A phenylalanine on a loop, flanked by two arginines, marks this site on a Mov34/MPN/PAD-1 family protein from Comamonadaceae. An 80-residue minibinder is modelled against it. All structures and binding effects described here are computed, and none is an experimental measurement.

The target, which may be one domain of the protein: MRYLSEWCTPERRRLVLVGEQVRETFAKYRQTFSHSAEAGGVLLGKRRGEHLEITLATEPTIFDRRTRFRFERAAQGHAEAAQLAWLESKGTVDYVGEWHTHPQRQPAPSRIDRFEWSKLTLARPNVDLVVVIVGTESLYLEIISTQGQTCLVAFDDVSFAYKA

The starting binder: MSDEDSFLTAEHYGSEEALLFIIDALLDKIAEEMKKYGDDPGFRAAARAELEEILRAAEKQNTPKAKELKKEAEALLAQL

Computed backbone of the complex, before any changes:
Amino acid sequence: MRYLSEWCTPERRRLVLVGEQVRETFAKYRQTFSHSAEAGGVLLGKRRGEHLEITLATEPTIFDRRTRFRFERAAQGHAEAAQLAWLESKGTVDYVGEWHTHPQRQPAPSRIDRFEWSKLTLARPNVDLVVVIVGTESLYLEIISTQGQTCLVAFDDVSFAYKA
Amino acid sequence: MSDEDSFLTAEHYGSEEALLFIIDALLDKIAEEMKKYGDDPGFRAAARAELEEILRAAEKQNTPKAKELKKEAEALLAQL
Repeated sequence: MRYLSEWCTPERRRLVLVGEQVRETFAKYRQTFSHSAEAGGVLLGKRRGEHLEITLATEPTIFDRRTRFRFERAAQGHAEAAQLAWLESKGTVDYVGEWHTHPQRQPAPSRIDRFEWSKLTLARPNVDLVVVIVGTESLYLEIISTQGQTCLVAFDDVSFAYKA
Repeated sequence: MSDEDSFLTAEHYGSEEALLFIIDALLDKIAEEMKKYGDDPGFRAAARAELEEILRAAEKQNTPKAKELKKEAEALLAQL
């Protein structure tokens, strides 16, 4: 089972790349059983102009609250991981967003997700953030900001081969 | 999981209004998923635990909306 790595805005002006280690973390926490708890964490990565590379997803800690229906992240553990990545990269890897799981094959945001995401944008009003919902078979991604949100689409590599 | 570990609080969400919005959304989510998974023992156990946590959180509030949501949670719990 592999999650797609390359995502973009519908007009293809902004790329969001999801690193292999991030996708492995997402696969580790899929809600595969009827009682599986939600998982989540923060996303760390590199901003490259308008483009974004997600390089690390933090994992749930014992301080987080996880139930079948929600994931509530405590700062402990996640903030430390983000700070360490920033220091080790000399400021090139930083907080870029958040992730959590849904038990559906093809996830879509809930009104709880929308509420939580509005809090993220208010806390960081000067940057765009990426949010990821991990379904059992696919991902849902958005870029969010105080100015609005843009749902991302999978980058279609087949479209570049039509001239062969 | 004990109630002391719950993030389902007005302090965590910033207000009673925000807490009750979250509770209302959780109740809708549980109700909708019960239509599909209501006979599954694992789902039923998880839903019961969530509803019990919701009830404890709603009991700490004294507004008419909190009482309404408590009744809704009790009705769902009775189906489990």

In the starting model, the binder's first two helices surround the target's Phe69. Helix 1 also runs along target Arg111, Ile112 and Phe115, while the binder's N-terminal loop reaches target Arg65 and Glu72. Each variant mutates the binder and is compared with the parent sequence, the best design up to that point.

Binder Gly42, in helix 2, only grazes the target's Ser34 and His35. What does G42K do?

Prediction: Affinity decreases. The lysine rests against His35, but binder Ala46 loses contact with target Arg68. A long, positive side chain may be awkward near this arginine-bearing loop.

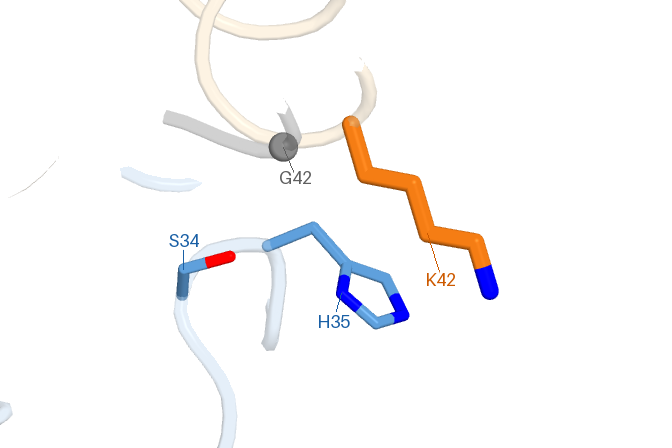
G42K beside target Ser34 and His35, with the old side chain gray, the new one orange and target residues blue. Here and below, any dashes link polar atoms that lie close in one sampled model; only those that persist from model to model count as bonds in the text.

Binder Glu53, also in helix 2, forms salt bridges with target Arg65 and Arg70. How does E53Y fare?

Prediction: The variant has lower predicted affinity. Tyrosine lies against Arg65 and hydrogen-bonds to it, which apparently cannot replace charge pairing with the arginines.

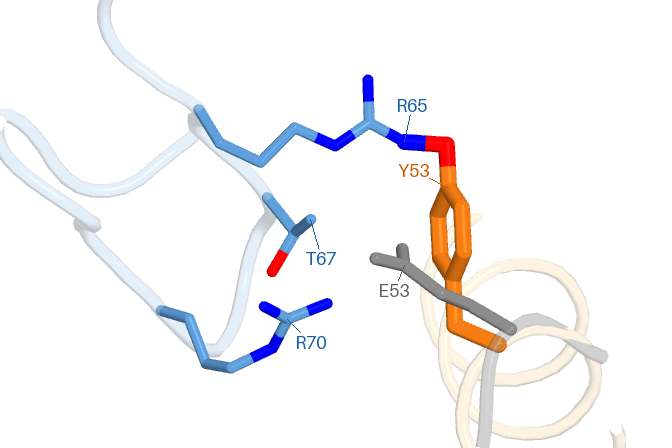
E53Y with target Arg65, Thr67 and Arg70.

One turn earlier, binder Glu50 hydrogen-bonds to target Thr67, touches Thr67 and Phe69, and forms a salt bridge with Arg70. What follows from E50Y?

Prediction: Affinity decreases sharply, and the binder cannot be placed on the target reliably. Either the ring's bulk or the missing charge could be responsible.

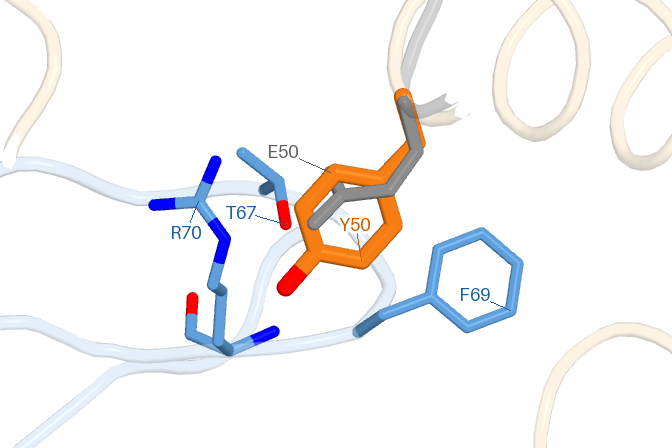
E50Y, laid onto the parent's pose, with target Thr67, Phe69 and Arg70.

E50V replaces the same glutamate, and its links to target Thr67, Phe69 and Arg70, with a small hydrophobic residue. What happens?

Prediction: Again there is a large decrease in predicted affinity, with no dependable binding arrangement. Since a small residue also does poorly, the loss of glutamate's polar interactions is a likelier cause than bulk alone.

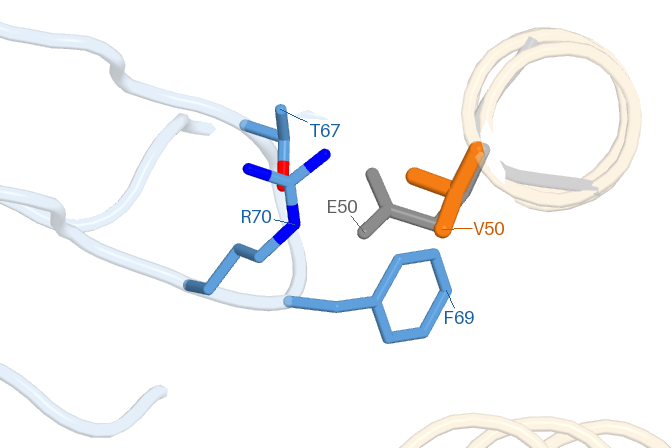
E50V, laid onto the parent's pose, with target Thr67, Phe69 and Arg70.

Binder Ile54, in helix 2, makes no lasting contact with the target. What is the effect of I54L?

Prediction: Affinity increases, and this variant becomes the parent sequence. Leucine makes no lasting contact either, but binder Asp5 gains salt bridges with target Arg65 and Arg70, and binder Phe7 reaches target Arg73. The effect seems indirect: leucine suits helices better than isoleucine and may subtly alter the binder's own packing.

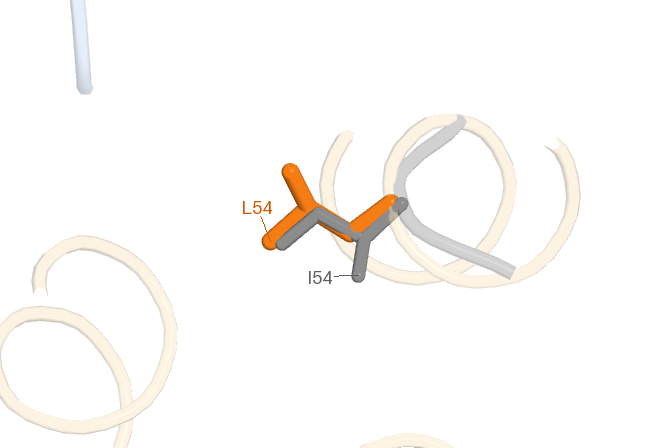
I54L, with no target residue near enough to be drawn.

In the new parent, binder Glu50 keeps its contacts and also lies against target Arg70. How does E50Q, similar in shape but uncharged, compare?

Prediction: A steep decrease in predicted affinity follows. The binder sits differently, and the glutamine has no stable partner on the target. Tyrosine, valine and glutamine all lack the negative charge, suggesting that the salt bridge to Arg70 anchors the interface.

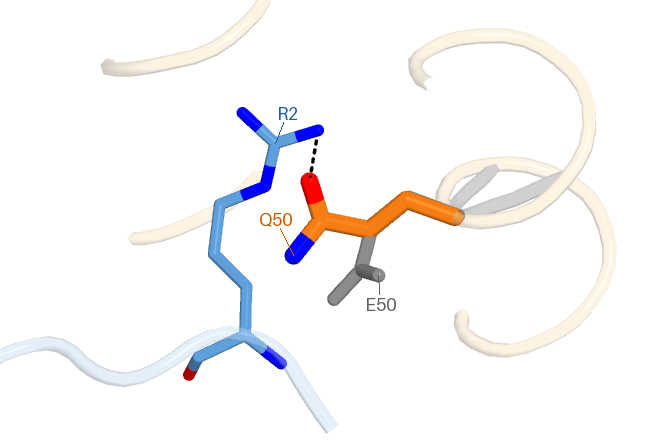
E50Q, with the parent binder laid onto the new pose, and target Arg2.

Binder Phe43, in helix 2, leans against target Arg68 and Phe69. What comes of F43D?

Prediction: Affinity decreases greatly. The aspartate hydrogen-bonds to target Ser34 and forms a salt bridge with Arg68, but leaves Phe69. Binder Glu33 now touches Phe69, while binder Glu50 loses its close packing with target Arg70. The new polar contacts seem a poor exchange for hydrophobic cover of Phe69.

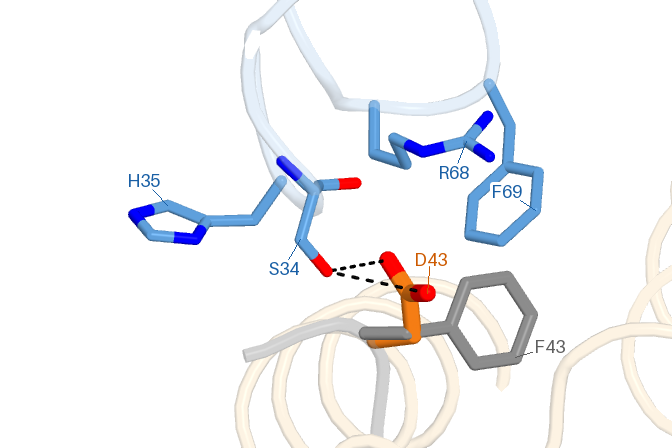
F43D with target Ser34, His35, Arg68 and Phe69.

F43R puts a positive charge in place of that ring beside target Arg68 and Phe69. What is the result?

Prediction: Here too the decrease in predicted affinity is large. The binder adopts another orientation, with the arginine holding no consistent target contact. That both charges do badly points to the nonpolar ring as the important feature.

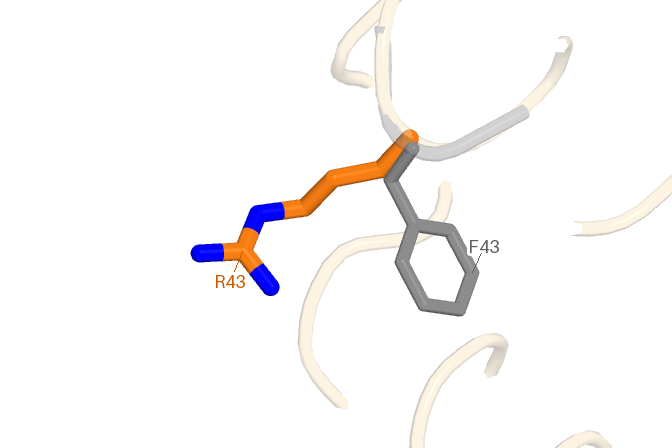
F43R, with the parent binder laid onto the new pose and no target residue near enough to be drawn.

Binder Phe7, in the N-terminal loop, spreads across target Arg65, Glu72, Arg73 and Ala74. What does F7L change?

Prediction: The mutation decreases predicted affinity by a wide margin. Leucine keeps only the Glu72 contact, and binder Asp5 loses its salt bridges. A broad, flat ring probably covers this surface better and steadies the loop.

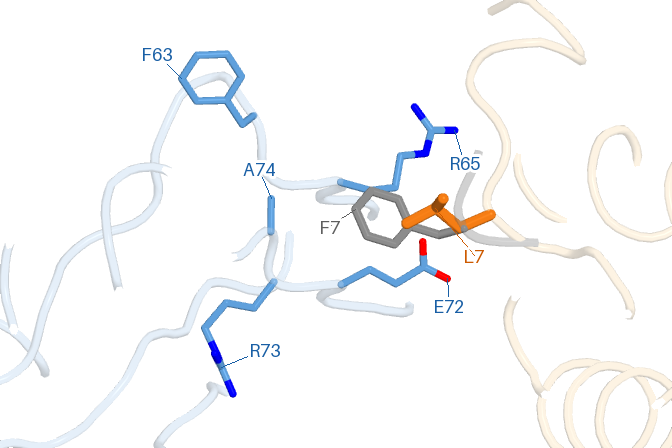
F7L with target Phe63, Arg65, Glu72, Arg73 and Ala74.

Binder Asp5, in the same loop, pairs with target Arg65 and Arg70. How does D5L perform?

Prediction: Affinity decreases. Leucine merely brushes target Phe63 and Arg65, so it appears to surrender a charge attraction for little packing in return.

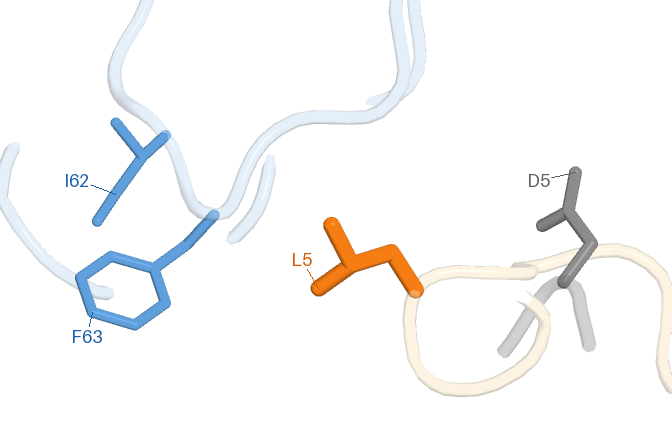
D5L, with the parent binder laid onto the new pose, and target Ile62 and Phe63.

Binder Ala25, in helix 1, sits against target Arg111 and Ile112. What happens with A25W?

Prediction: Modelled affinity decreases markedly. Tryptophan keeps those contacts and adds target Ser110, but binder Asp5 loses its salt bridges and binder Phe7 leaves target Arg65. The large ring may act as a wedge, disturbing the fit farther away.

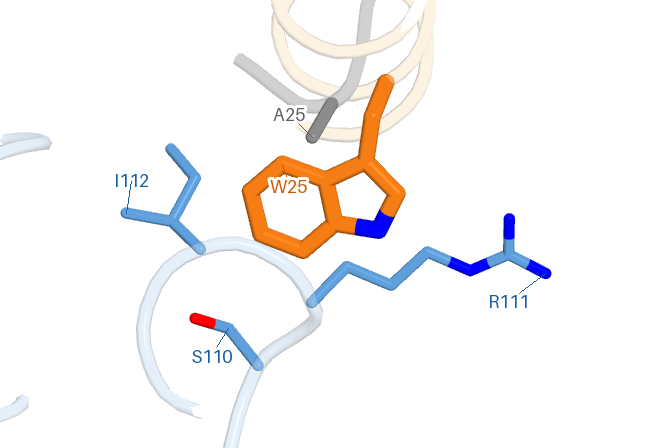
A25W with target Ser110, Arg111 and Ile112.

Binder His12, in the N-terminal loop, makes only glancing contact with target Glu72 and Lys119. What does H12Y bring?

Prediction: Affinity increases, and H12Y is carried into the parent sequence. Tyrosine lies against Glu72 and hydrogen-bonds to the backbone of target Arg73, while binder Tyr13 also settles against Glu72. These gains seem to outweigh the loss of binder Asp5's salt bridges and binder Phe7's contact with Arg73.

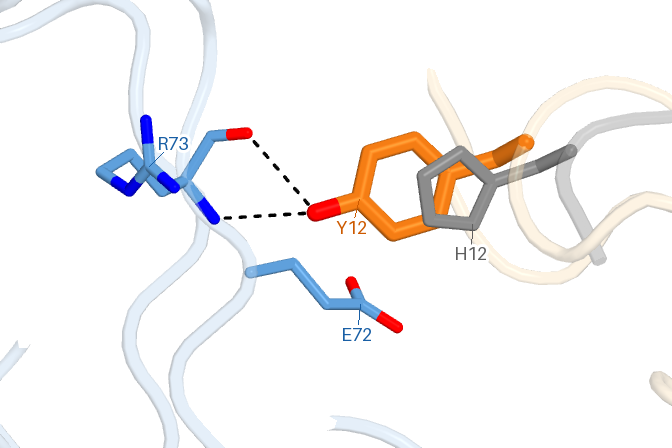
H12Y with target Glu72 and Arg73.

Next door, binder Tyr13 touches target Glu72 and hydrogen-bonds to it. How does Y13L affect binding?

Prediction: The outcome is a decrease in predicted affinity. Leucine, with no hydroxyl to offer Glu72, just skims target Lys119. Binder Tyr12 also loses its packing with Glu72, so the tyrosines may support each other.

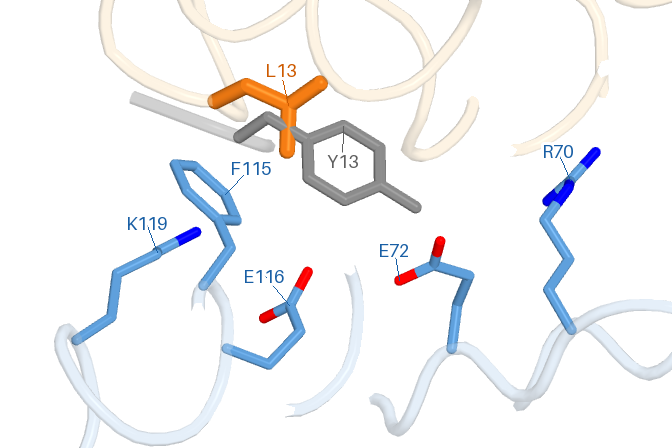
Y13L with target Arg70, Glu72, Phe115, Glu116 and Lys119.

Binder Phe21, in helix 1, rests on target Arg111 and Phe115. What is the consequence of F21K?

Prediction: Affinity is essentially unchanged, and the parent is kept. Lysine maintains neither contact, suggesting that the ring contributes less than its position implies.

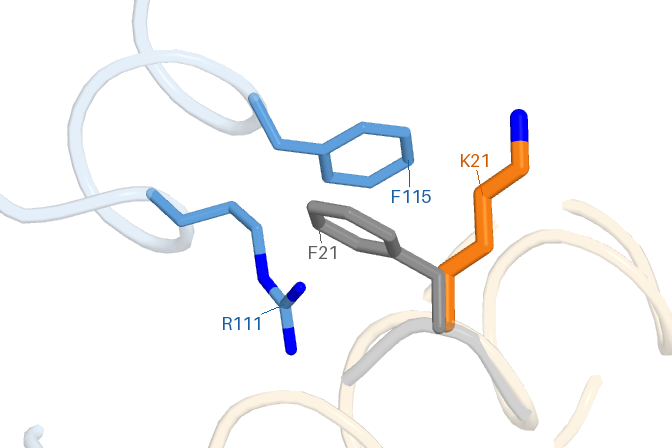
F21K with target Arg111 and Phe115.

Binder Ala47, in helix 2, touches target Phe69. What does the larger side chain of A47I do?

Prediction: It decreases predicted affinity. Isoleucine still touches Phe69, and binder Phe43 gains a contact with target Ser34. The contacts do not explain the decrease, though crowding is a possibility.

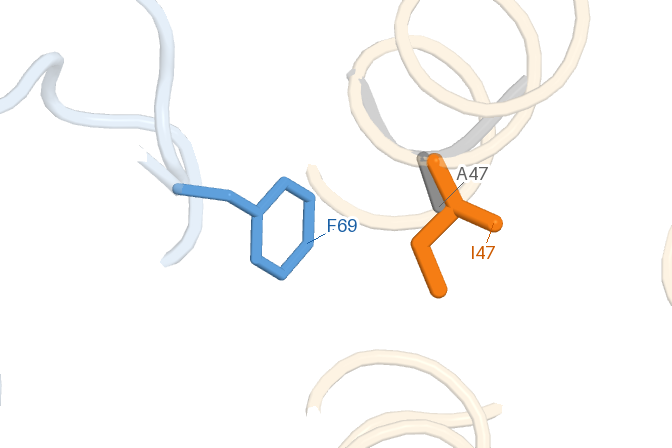
A47I with target Phe69.

Binder Ala18, in helix 1, meets target Phe115. How does A18N compare?

Prediction: Affinity stays about level, so the mutation is not retained. Asparagine keeps the Phe115 contact, and this position seems to have room for a modest polar group.

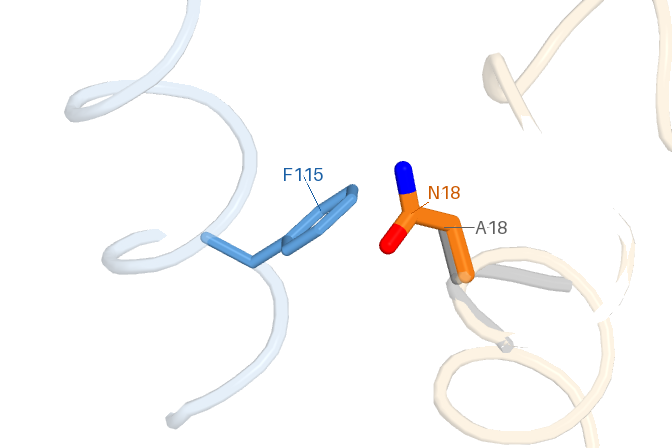
A18N with target Phe115.

Binder Ile22, in helix 1, nestles against target Ile112 and Phe115. What follows from I22M?

Prediction: There is no clear change in predicted affinity, and the parent stands. Methionine reaches the same residues, presumably supplying similar hydrophobic surface.

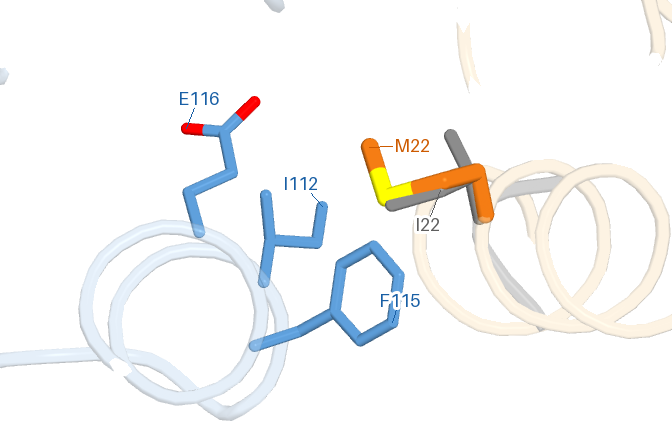
I22M with target Ile112, Phe115 and Glu116.

The best design overall is H12Y+I54L. Its interface is modelled with confidence, and its predicted affinity is far above that of the starting binder.

Its sequence: MSDEDSFLTAEYYGSEEALLFIIDALLDKIAEEMKKYGDDPGFRAAARAELEELLRAAEKQNTPKAKELKKEAEALLAQL

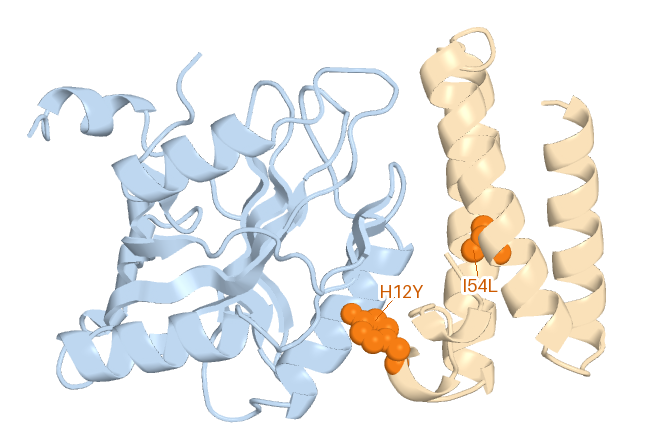
The final complex, with the target pale blue, the binder pale orange and the mutated side chains as orange spheres.

Against this target, the predictions favor nonpolar cover for Phe69 and negative charge for the nearby arginines. On the binder, that means a ring such as phenylalanine at 43, a small residue at 47, and glutamate at 53 and especially 50. They also favor aromatic residues in the binder's N-terminal loop: Phe7 across target Arg65, Glu72 and Ala74, with Tyr12 and Tyr13 hydrogen-bonding to the target's Arg73 backbone and Glu72. Leucine at binder position 54 helps without lasting target contact. Binder Asp5 is preferred to leucine, although its salt bridges are absent from the final model.

Facing target Phe115, binder positions 18, 21 and 22 each tolerate the mutation tried. Salt bridges from binder Asp24 and Asp28 to target Arg111, Lys29 to target Glu38, and Glu33 to target Arg68 persist, but their importance is untested. The predictions argue against removing the charge at binder position 50 or 53, placing a charge at 43 or lysine at 42, swapping the rings at 7 or 13 for leucine, and putting bulky residues in place of the alanines at 25 and 47.